The target is an ArsR family transcriptional regulator from bacteria: MEAYQVLNALGDPTRRRIIELLGDRPHAVGELAERLPVSRPAVSQHLRVLAESGLVARESVGTRNVYRLDDPGVDALRSWLDGFWTTALTRFAGQAEQESRSPS

The starting binder is a nanobody, numbered sequentially along its chain: EVQLVESGGGLVQPGGSLTLSCAASGFIFKYFAMAWYRQAPGKKRELVAGISMSGIAAYDDSVKGRFTISRDNAKNSVYLQMNSLRAEDTAVYYCARLGIPGIGGDVSVWGQGTLVTVSS

Predicted complex (target, then binder):
């Protein structure tokens, strides 16, 4: 798995939301479409992109197909992002807080 | 249902120690970075410590060397060991789940909070 291919797939907000939902549990396409502000065909297209990046896999459960996170793809992303985790947090802690710019 | 439940808060004297625990349920815990935030009265909620999926910890400078974040994926739990506590550590402490790829600031789930009071 190439980390930059996974990162490119996660450039889309809808695909990031799909990954979060699949982090809760495996889902069928219809279930994802119910939780997202996009059409069922759009969800299927996003899942295809995520599957091609290696981040999700399709699994047969009885007569239904569900999608789940795939460990090798997640592991590729994890290794790359762990390098940014420490750096990002260290820089944040060393600068004035910007958690909100006055949430008013 | 996704839930984060904190425990372990209480009253402690300056210089004392507490261990906070966060029990997670309703999601695949091993895939998420986790964090502890705190909010003192009249202040904004601030990051205290974060821990990546793989267990890499990072800390706000104000707690570095005194606090230790850890996780146990088998127990779906996150911990915050707080040593050498000071009055300024008084706050409500919140467990937080961060999104994938979990880079601080993007909290997807908050716990209810547990109060820590450091007072003589």
């Amino acid at each position: 798995m190439e980390a930059y291919q996974v990162l490119n797939a996660l450039g889309d907000p809808t695909r990031r939301r799909i990954i979060e939902l699949l982090g809760d549990r495996p889902h069928a396409v219809g279930e994802l479409a119910e939780r997202l502000p996009v059409s069922r065909p759009a969800v299927s297209q996003h899942l295809r992109v995520l599957a091609e990046s290696g981040l999700v896999a399709r699994e047969s459960v009885g007569t239904r197909n569900v999608y789940r996170l795939d460990d090798p793809g997640v592991d590729a992303l994890r290794s790359w992002l762990d390098g940014f985790w420490t750096t990002a947090l260290t820089r944040f802690a060393g600068q004035a807080e910007q958690e909100s710019r006055s949430p008013s | 249902e996704v839930q984060l439940v904190e425990s372990g808060g209480g009253l402690v004297q300056p210089g004392g120690s507490l261990t906070l625990s966060c029990a997670a349920s309703g999601f695949i815990f091993k895939y998420f970075a986790m964090a502890w935030y705190r909010q003192a009265p009249g202040k904004k909620r601030e990051l205290v410590a974060g821990i990546s999926m793989s267990g890499i910890a990072a800390y706000d400078d104000s707690v570095k060397g005194r606090f230790t974040i850890s996780r146990d994926n088998a127990k779906n739990s996150v911990y915050l060991q707080m040593n050498s506590l000071r009055a300024e550590d008084t706050a409500v402490y919140y467990c937080a789940r961060l999104g994938i790829p979990g880079i601080g600031g993007d909290v997807s789930v908050w716990g209810q909070g547990t109060l820590v009071t450091v007072s003589s």

All structures and binding outcomes here are computed predictions rather than measurements.

The first variant carries P101F in the binder's CDR3 loop, where proline only grazes target L77 and L81. Under this edit, predicted affinity moves upward. The binder shifts, and F101 packs against target I19, V74 and L81, probably covering a hydrophobic patch that proline could not fill. Binder E46 also moves away from the like charge of target E97. This variant becomes the working design.

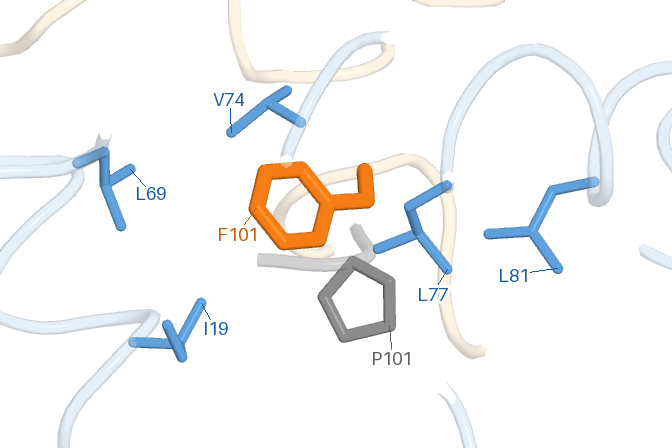
Binder edit P101F, with the old side chain in gray, the new one in orange, and target I19, L69, V74, L77 and L81 in blue. Here and below, any dashes link polar atoms that lie close in one sampled model; some don't hold up in repeat predictions, and the text doesn't count them.

Y31S changes a CDR1 tyrosine that rests on target L69 and V74 and hydrogen-bonds to D71. Relative to the working design, the edit is predicted to strongly disfavor complex formation. No reliable binding arrangement emerges. Serine keeps a hydroxyl, but it is probably too short to reach D71 or replace the ring's packing. Y31 stays.

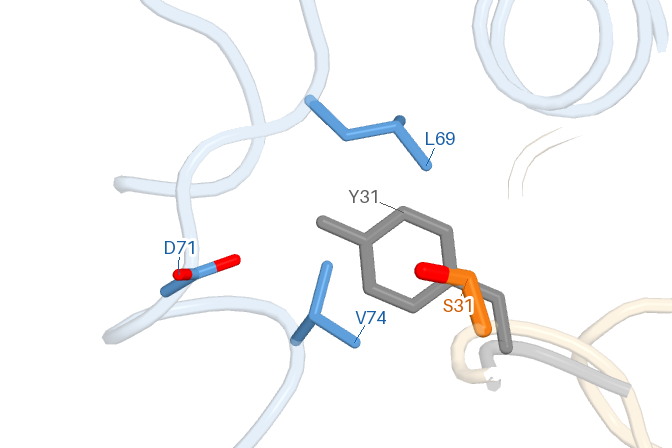
Binder edit Y31S, with target L69, D71 and V74.

M53Y and I100Y come together. In CDR2, M53 lies against target R78, while I100 in CDR3 touches target I19 and E20. According to the structural model, the pair greatly decreases binding, and the binder cannot be placed with confidence. One or both rings may crowd the interface, but their effects cannot be separated. Neither edit is kept.

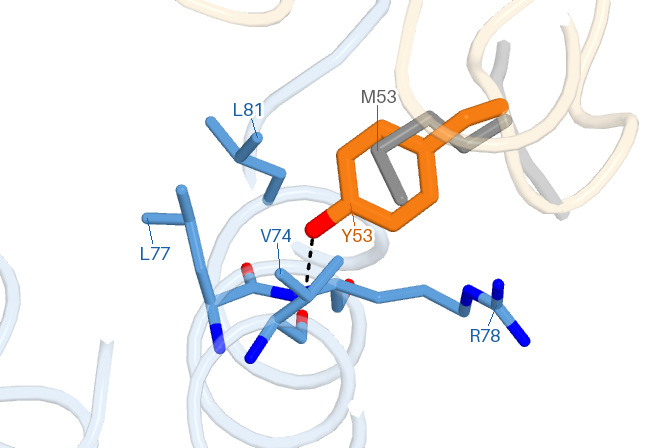
Binder edit M53Y, with target V74, L77, R78 and L81.

Y31M puts a flexible, nonpolar chain where tyrosine meets target L69, V74 and D71. Checked in silico, it looks like a large downgrade. M31 still touches L69 and V74, but the binder shifts, and D71 loses both the hydrogen bond and its salt bridge with binder K30. New CDR3 contacts with target L10 and W85 apparently cannot compensate, and the edit is dropped.

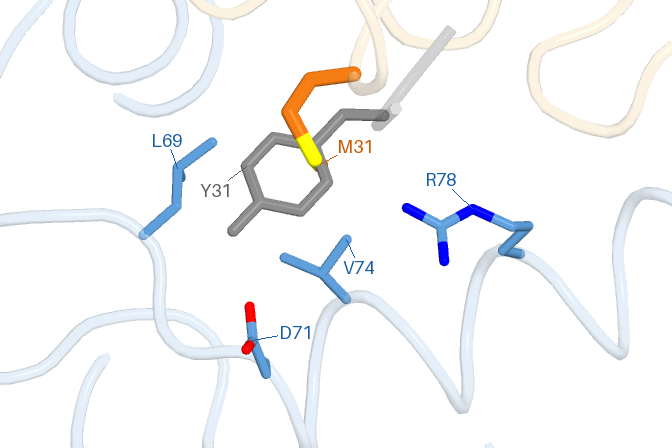
Binder edit Y31M, with target L69, D71, V74 and R78.

Y31W offers a larger ring to the same three target residues. This variant's predicted binding is far weaker than that of the working design. In a shifted pose, W31 touches L69, D71 and V74 without forming the hydrogen bond. Aromatic bulk seems a poor substitute for a well-placed hydroxyl, and tyrosine remains.

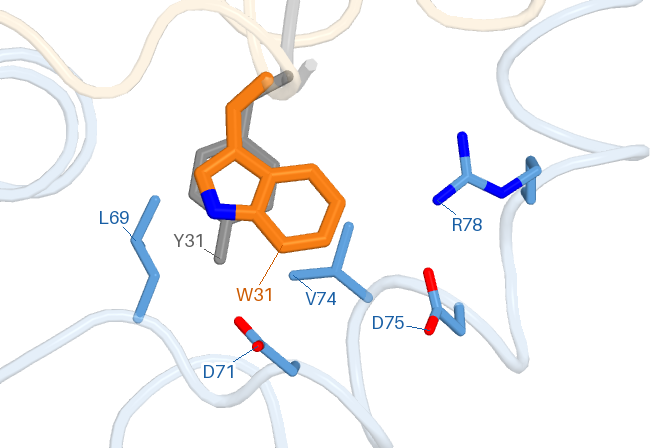
Binder edit Y31W, with target L69, D71, V74, D75 and R78.

S52W enlarges a CDR2 serine that sits against target W85. Under this edit, computed affinity falls steeply, and the model finds no trustworthy pose. There is probably too little room beside W85 for a second tryptophan, so S52 is retained.

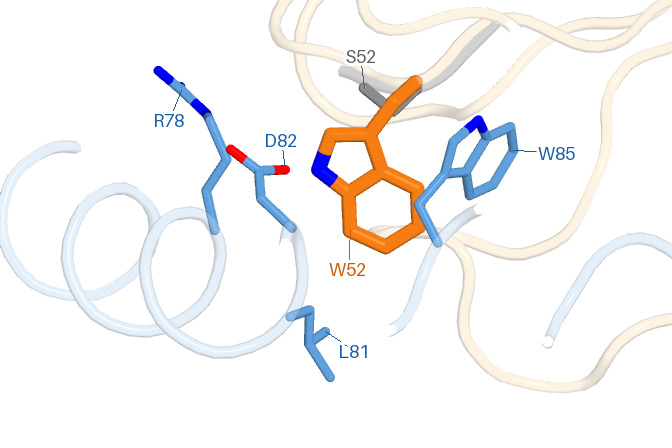
Binder edit S52W laid onto the earlier design's pose, with target R78, L81, D82 and W85.

G99L adds a side chain at a CDR3 position with no consistent target contact. Relative to the working design, it seems to favor complex formation in the model. L99 packs against target E20, and binder I100 gains a backbone hydrogen bond to that glutamate, although binder A58 leaves target L89. Replacing a flexible glycine may steady the loop as well as add contact surface. G99L joins P101F in the working design.

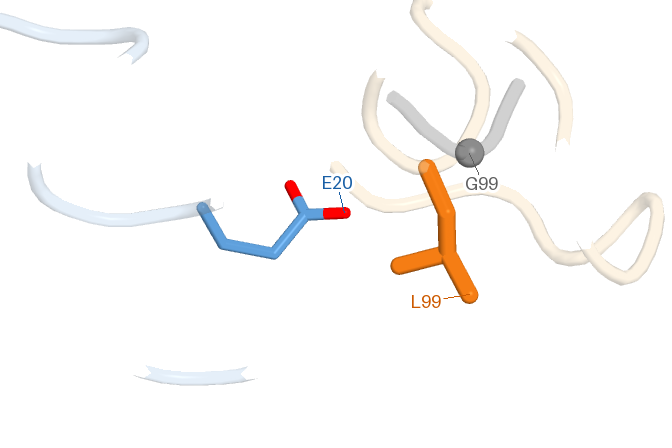
Binder edit G99L, with target E20.

I28T and Y31F both alter CDR1. I28 touches target G23 and shares a backbone hydrogen bond with it, while Y31 meets target L69, V74 and D71. The structural model has this pair sharply decreasing binding, with no dependable pose. Phenylalanine lacks the hydroxyl that bonds to D71, which fits the earlier results at position 31, but I28T could also contribute. Both are discarded.

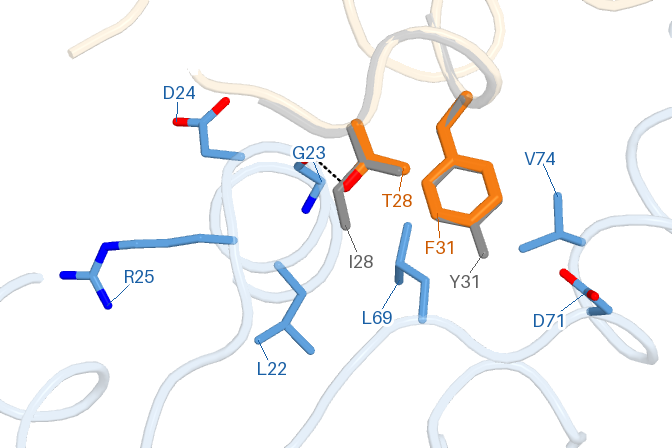
Binder edits Y31F and I28T, with target G23, D24, L69, D71 and V74.

L99Y and F101L revisit CDR3, where L99 touches target E20 and F101 now lies among target I19, L55, V74 and L77. Checked in silico, the pair looks like an upgrade. Y99 stays on E20, while L101 meets target L10 and R16 and makes a backbone hydrogen bond to E20. Binder I103 also gains packing with target A88 and a backbone hydrogen bond with L89. The benefit may come from the loop settling differently, though this variant cannot credit either edit alone. Both enter the working design.

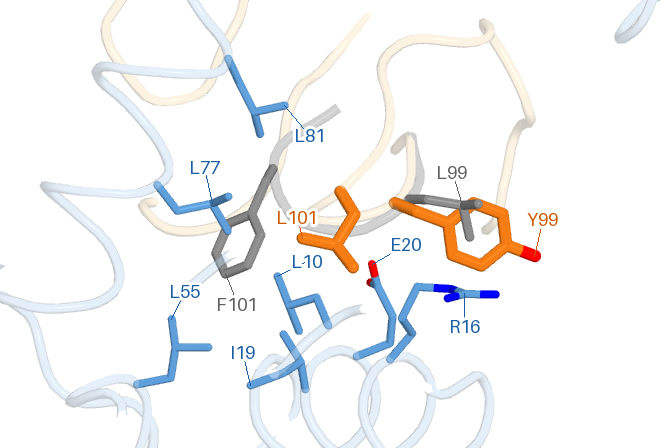
Binder edits F101L and L99Y, with target L10, R16, I19, E20, L55, L77 and L81.

M53L swaps the CDR2 methionine, now touching target V74 and R78, for a branched side chain. Binding is computed to be weaker than in the working design. L53 keeps R78 but loses V74, suggesting that methionine's length and flexibility let it span the two. M53 stays.

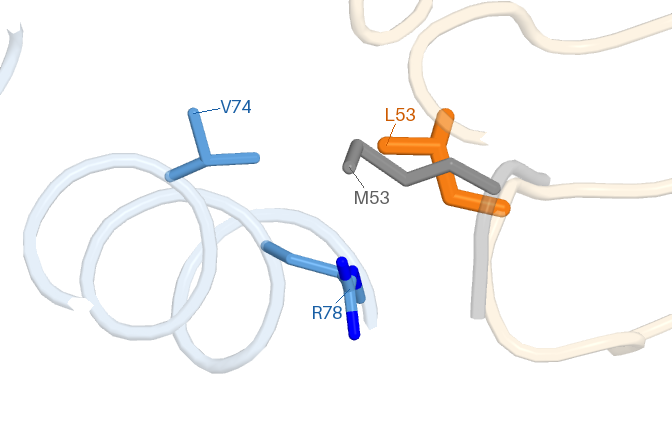
Binder edit M53L, with target V74 and R78.

Y31I is paired with G105S. Y31 holds target L69, V74 and D71, whereas G105 in CDR3 only brushes target L89. Under these edits, predicted affinity moves downward. The binder shifts, bringing I31 against target V74, L77 and R78, and S105 lightly against F92. Target D71 loses its bonds to binder positions 30 and 31, and binder D61 approaches the like charge of target E97. These polar changes plausibly explain the decline, and neither edit is kept.

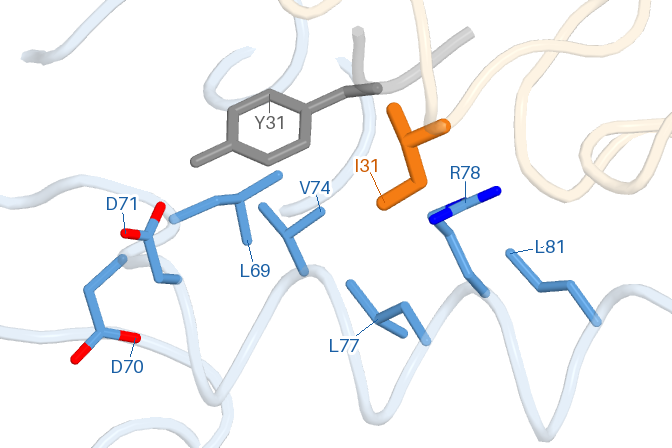
Binder edit Y31I, with target L69, D71, V74, L77 and R78.

I103R puts a charge in CDR3, where isoleucine packs against target L81, W85 and A88 and bonds to the backbone of L89. Relative to the working design, it seems to leave modelled complex formation about unchanged. Yet R103 makes no lasting target contact, so the contacts do not explain the result. The working design keeps I103.

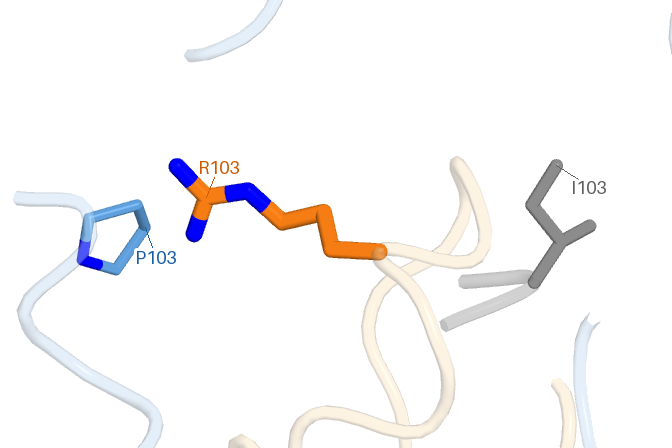
Binder edit I103R, with the old binder laid onto the new pose and the target's own P103.

L101F restores phenylalanine where leucine touches target L10 and R16 and bonds through its backbone to E20. According to the structural model, this decreases binding. The pose shifts as F101 returns to target I19, V74 and L77. Binder R97 gains a salt bridge with E20, but binder I103 loses its hold on target A88 and L89. With Y99 present, leucine is thus preferred, perhaps because it lets the rest of the loop seat better. L101 remains.

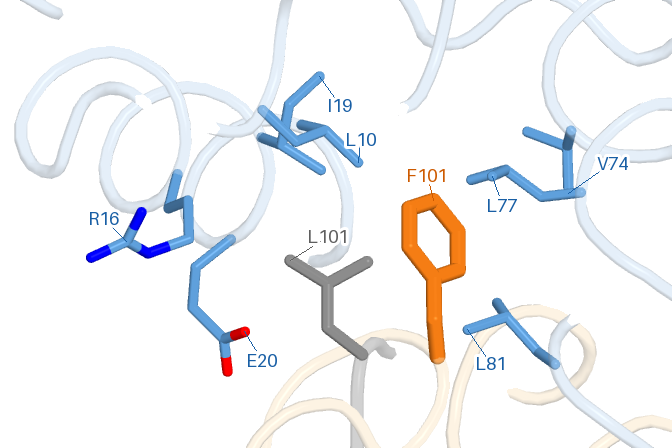
Binder edit L101F, with target L10, R16, I19, E20, V74, L77 and L81.

Y59W in CDR2 and G105S in CDR3 change residues that skim target T90 and L89, respectively. Checked in silico, the pair looks like a wash. W59 finds no steady partner, and S105 only grazes target L89 and F92. Both positions seem too peripheral for these edits to matter, and neither is adopted.

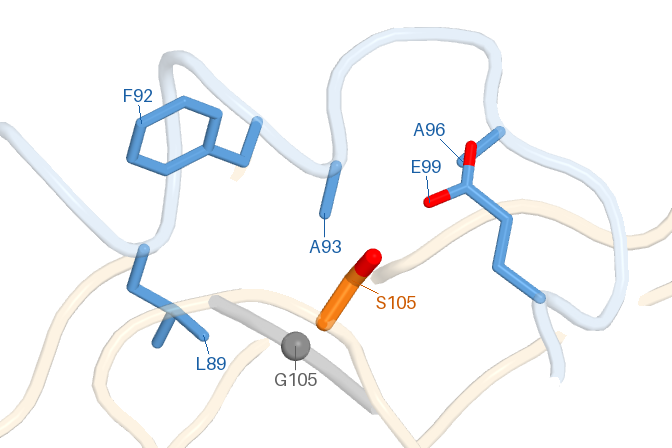
Binder edit G105S, with target L89, F92, A93, A96 and E99.

I28F comes with S54D. I28 lies against target G23 and D24, while S54 in CDR2 touches target R78 and hydrogen-bonds to D82. This variant's predicted binding is on par with the working design's. F28 keeps the backbone bond to G23 and extends its packing to target R25 and P26. D54 forms a salt bridge with R78, but trades the bond to D82 for a close approach of like charges. Gains and costs may cancel, and the working design is unchanged.

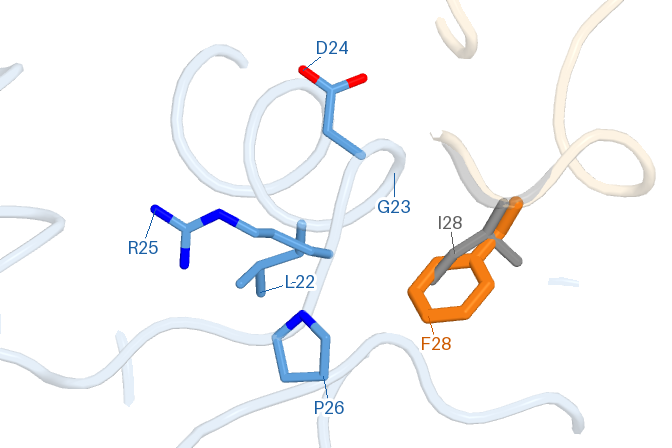
Binder edit I28F, with target L22, G23, D24, R25 and P26.

R97Y replaces the CDR3 arginine that forms a salt bridge with target D24. Under this edit, expected affinity drops sharply, and no convincing complex emerges. A neutral tyrosine cannot reproduce the charge pair, which probably helps anchor the binder. R97 is retained.

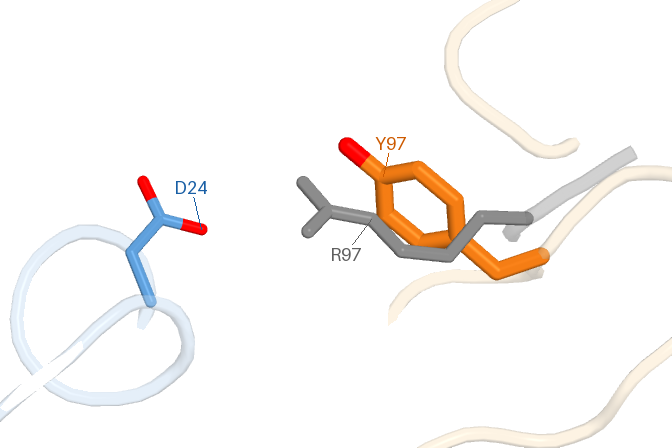
Binder edit R97Y, with target D24.

S52N modestly lengthens the serine beside target W85. Relative to the working design, it is predicted to disfavor complex formation. N52 keeps W85 and adds a hydrogen bond to target D82, and binder R97 gains a salt bridge with target E20. However, binder M53 loses target V74, and binder L101 loses target L10 and R16. The extra bulk may disturb packing that is worth more than the new polar bonds, so S52 stays.

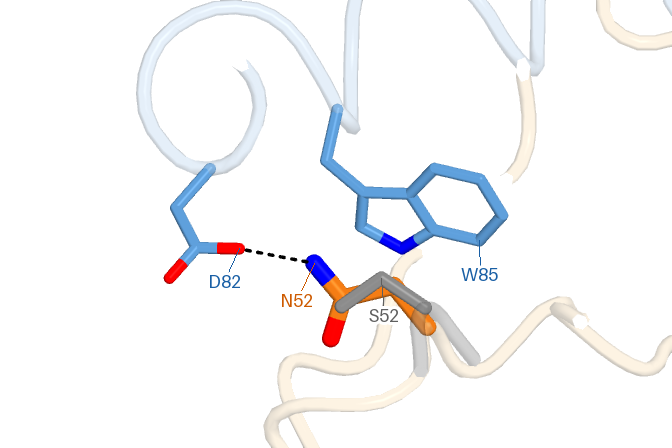
Binder edit S52N, with target D82 and W85.

Y59W now appears alone, at the tyrosine that lightly touches target T90. According to the structural model, binding is essentially unaffected. W59 again has no consistent contact. Binder I103 loses its packing with target L81 and its backbone bond to L89, which suggests that these are dispensable. The edit is not carried forward.

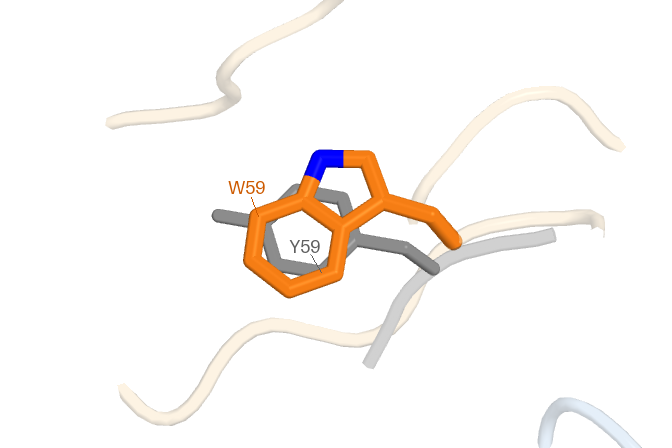
Binder edit Y59W, with no target residue close enough to be drawn.

A33E introduces an acid in CDR1, where alanine rests on target W85. Checked in silico, it looks like a major downgrade. E33 still touches W85, but the binder shifts, and its I28, L47 and A58 lose target D24, A93 and T86, respectively. A longer, charged side chain is probably hard to bury against this ring. A33 remains.

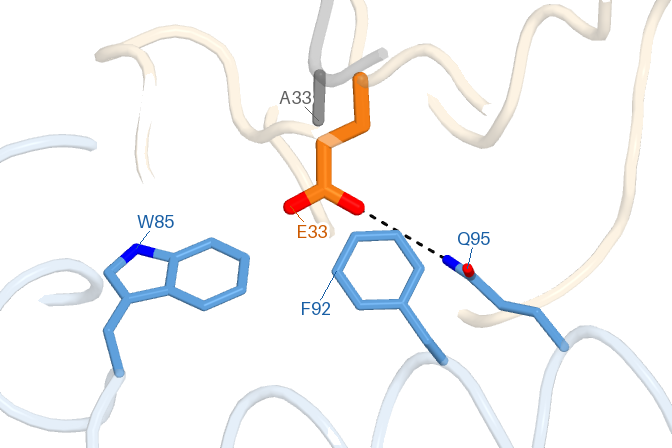
Binder edit A33E, with target W85, F92 and Q95.

The best design overall is the working design reached with L99Y and F101L, which differs from the start by G99Y and P101L: EVQLVESGGGLVQPGGSLTLSCAASGFIFKYFAMAWYRQAPGKKRELVAGISMSGIAAYDDSVKGRFTISRDNAKNSVYLQMNSLRAEDTAVYYCARLYILGIGGDVSVWGQGTLVTVSS

It is predicted to bind far better than the starting nanobody, although confidence in its modelled interface is only moderate.

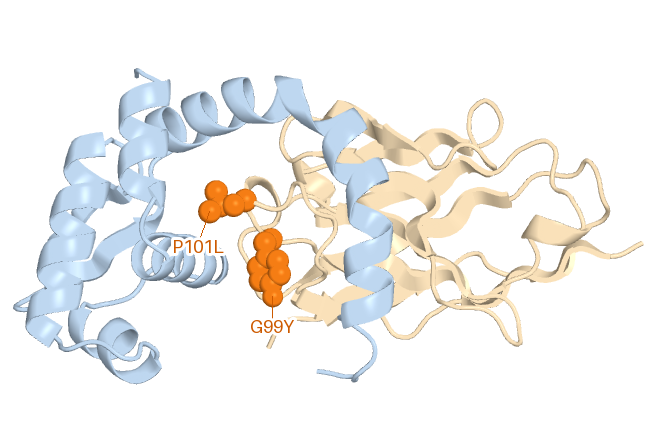
The whole final complex, with the target in pale blue, the binder in pale orange and the side chains that differ from the start as orange spheres.

Against this target, the predictions favor a binder that pairs precisely with acidic residues while covering the hydrophobic surface nearby. Binder position 31 wants tyrosine, whose ring lies on target L69 and V74 while its hydroxyl joins binder K30 in engaging D71. Every variant that replaces it fares worse. Position 97 favors arginine opposite target D24. Around target W85, the binder's small A33 and S52 are preferred, and a flexible methionine at 53 spans target V74 and R78.

The predicted gains come from CDR3, where a side chain at 99 packs against target E20, the backbone at 100 and 101 hydrogen-bonds to it, and leucine at 101 reaches target L10 and R16. Positions 59, 103 and 105 appear more forgiving. The predictions argue against adding bulk or charge at 33, enlarging 52, or giving up the polar anchors on target D24 and D71, even when an edit brings new contacts elsewhere.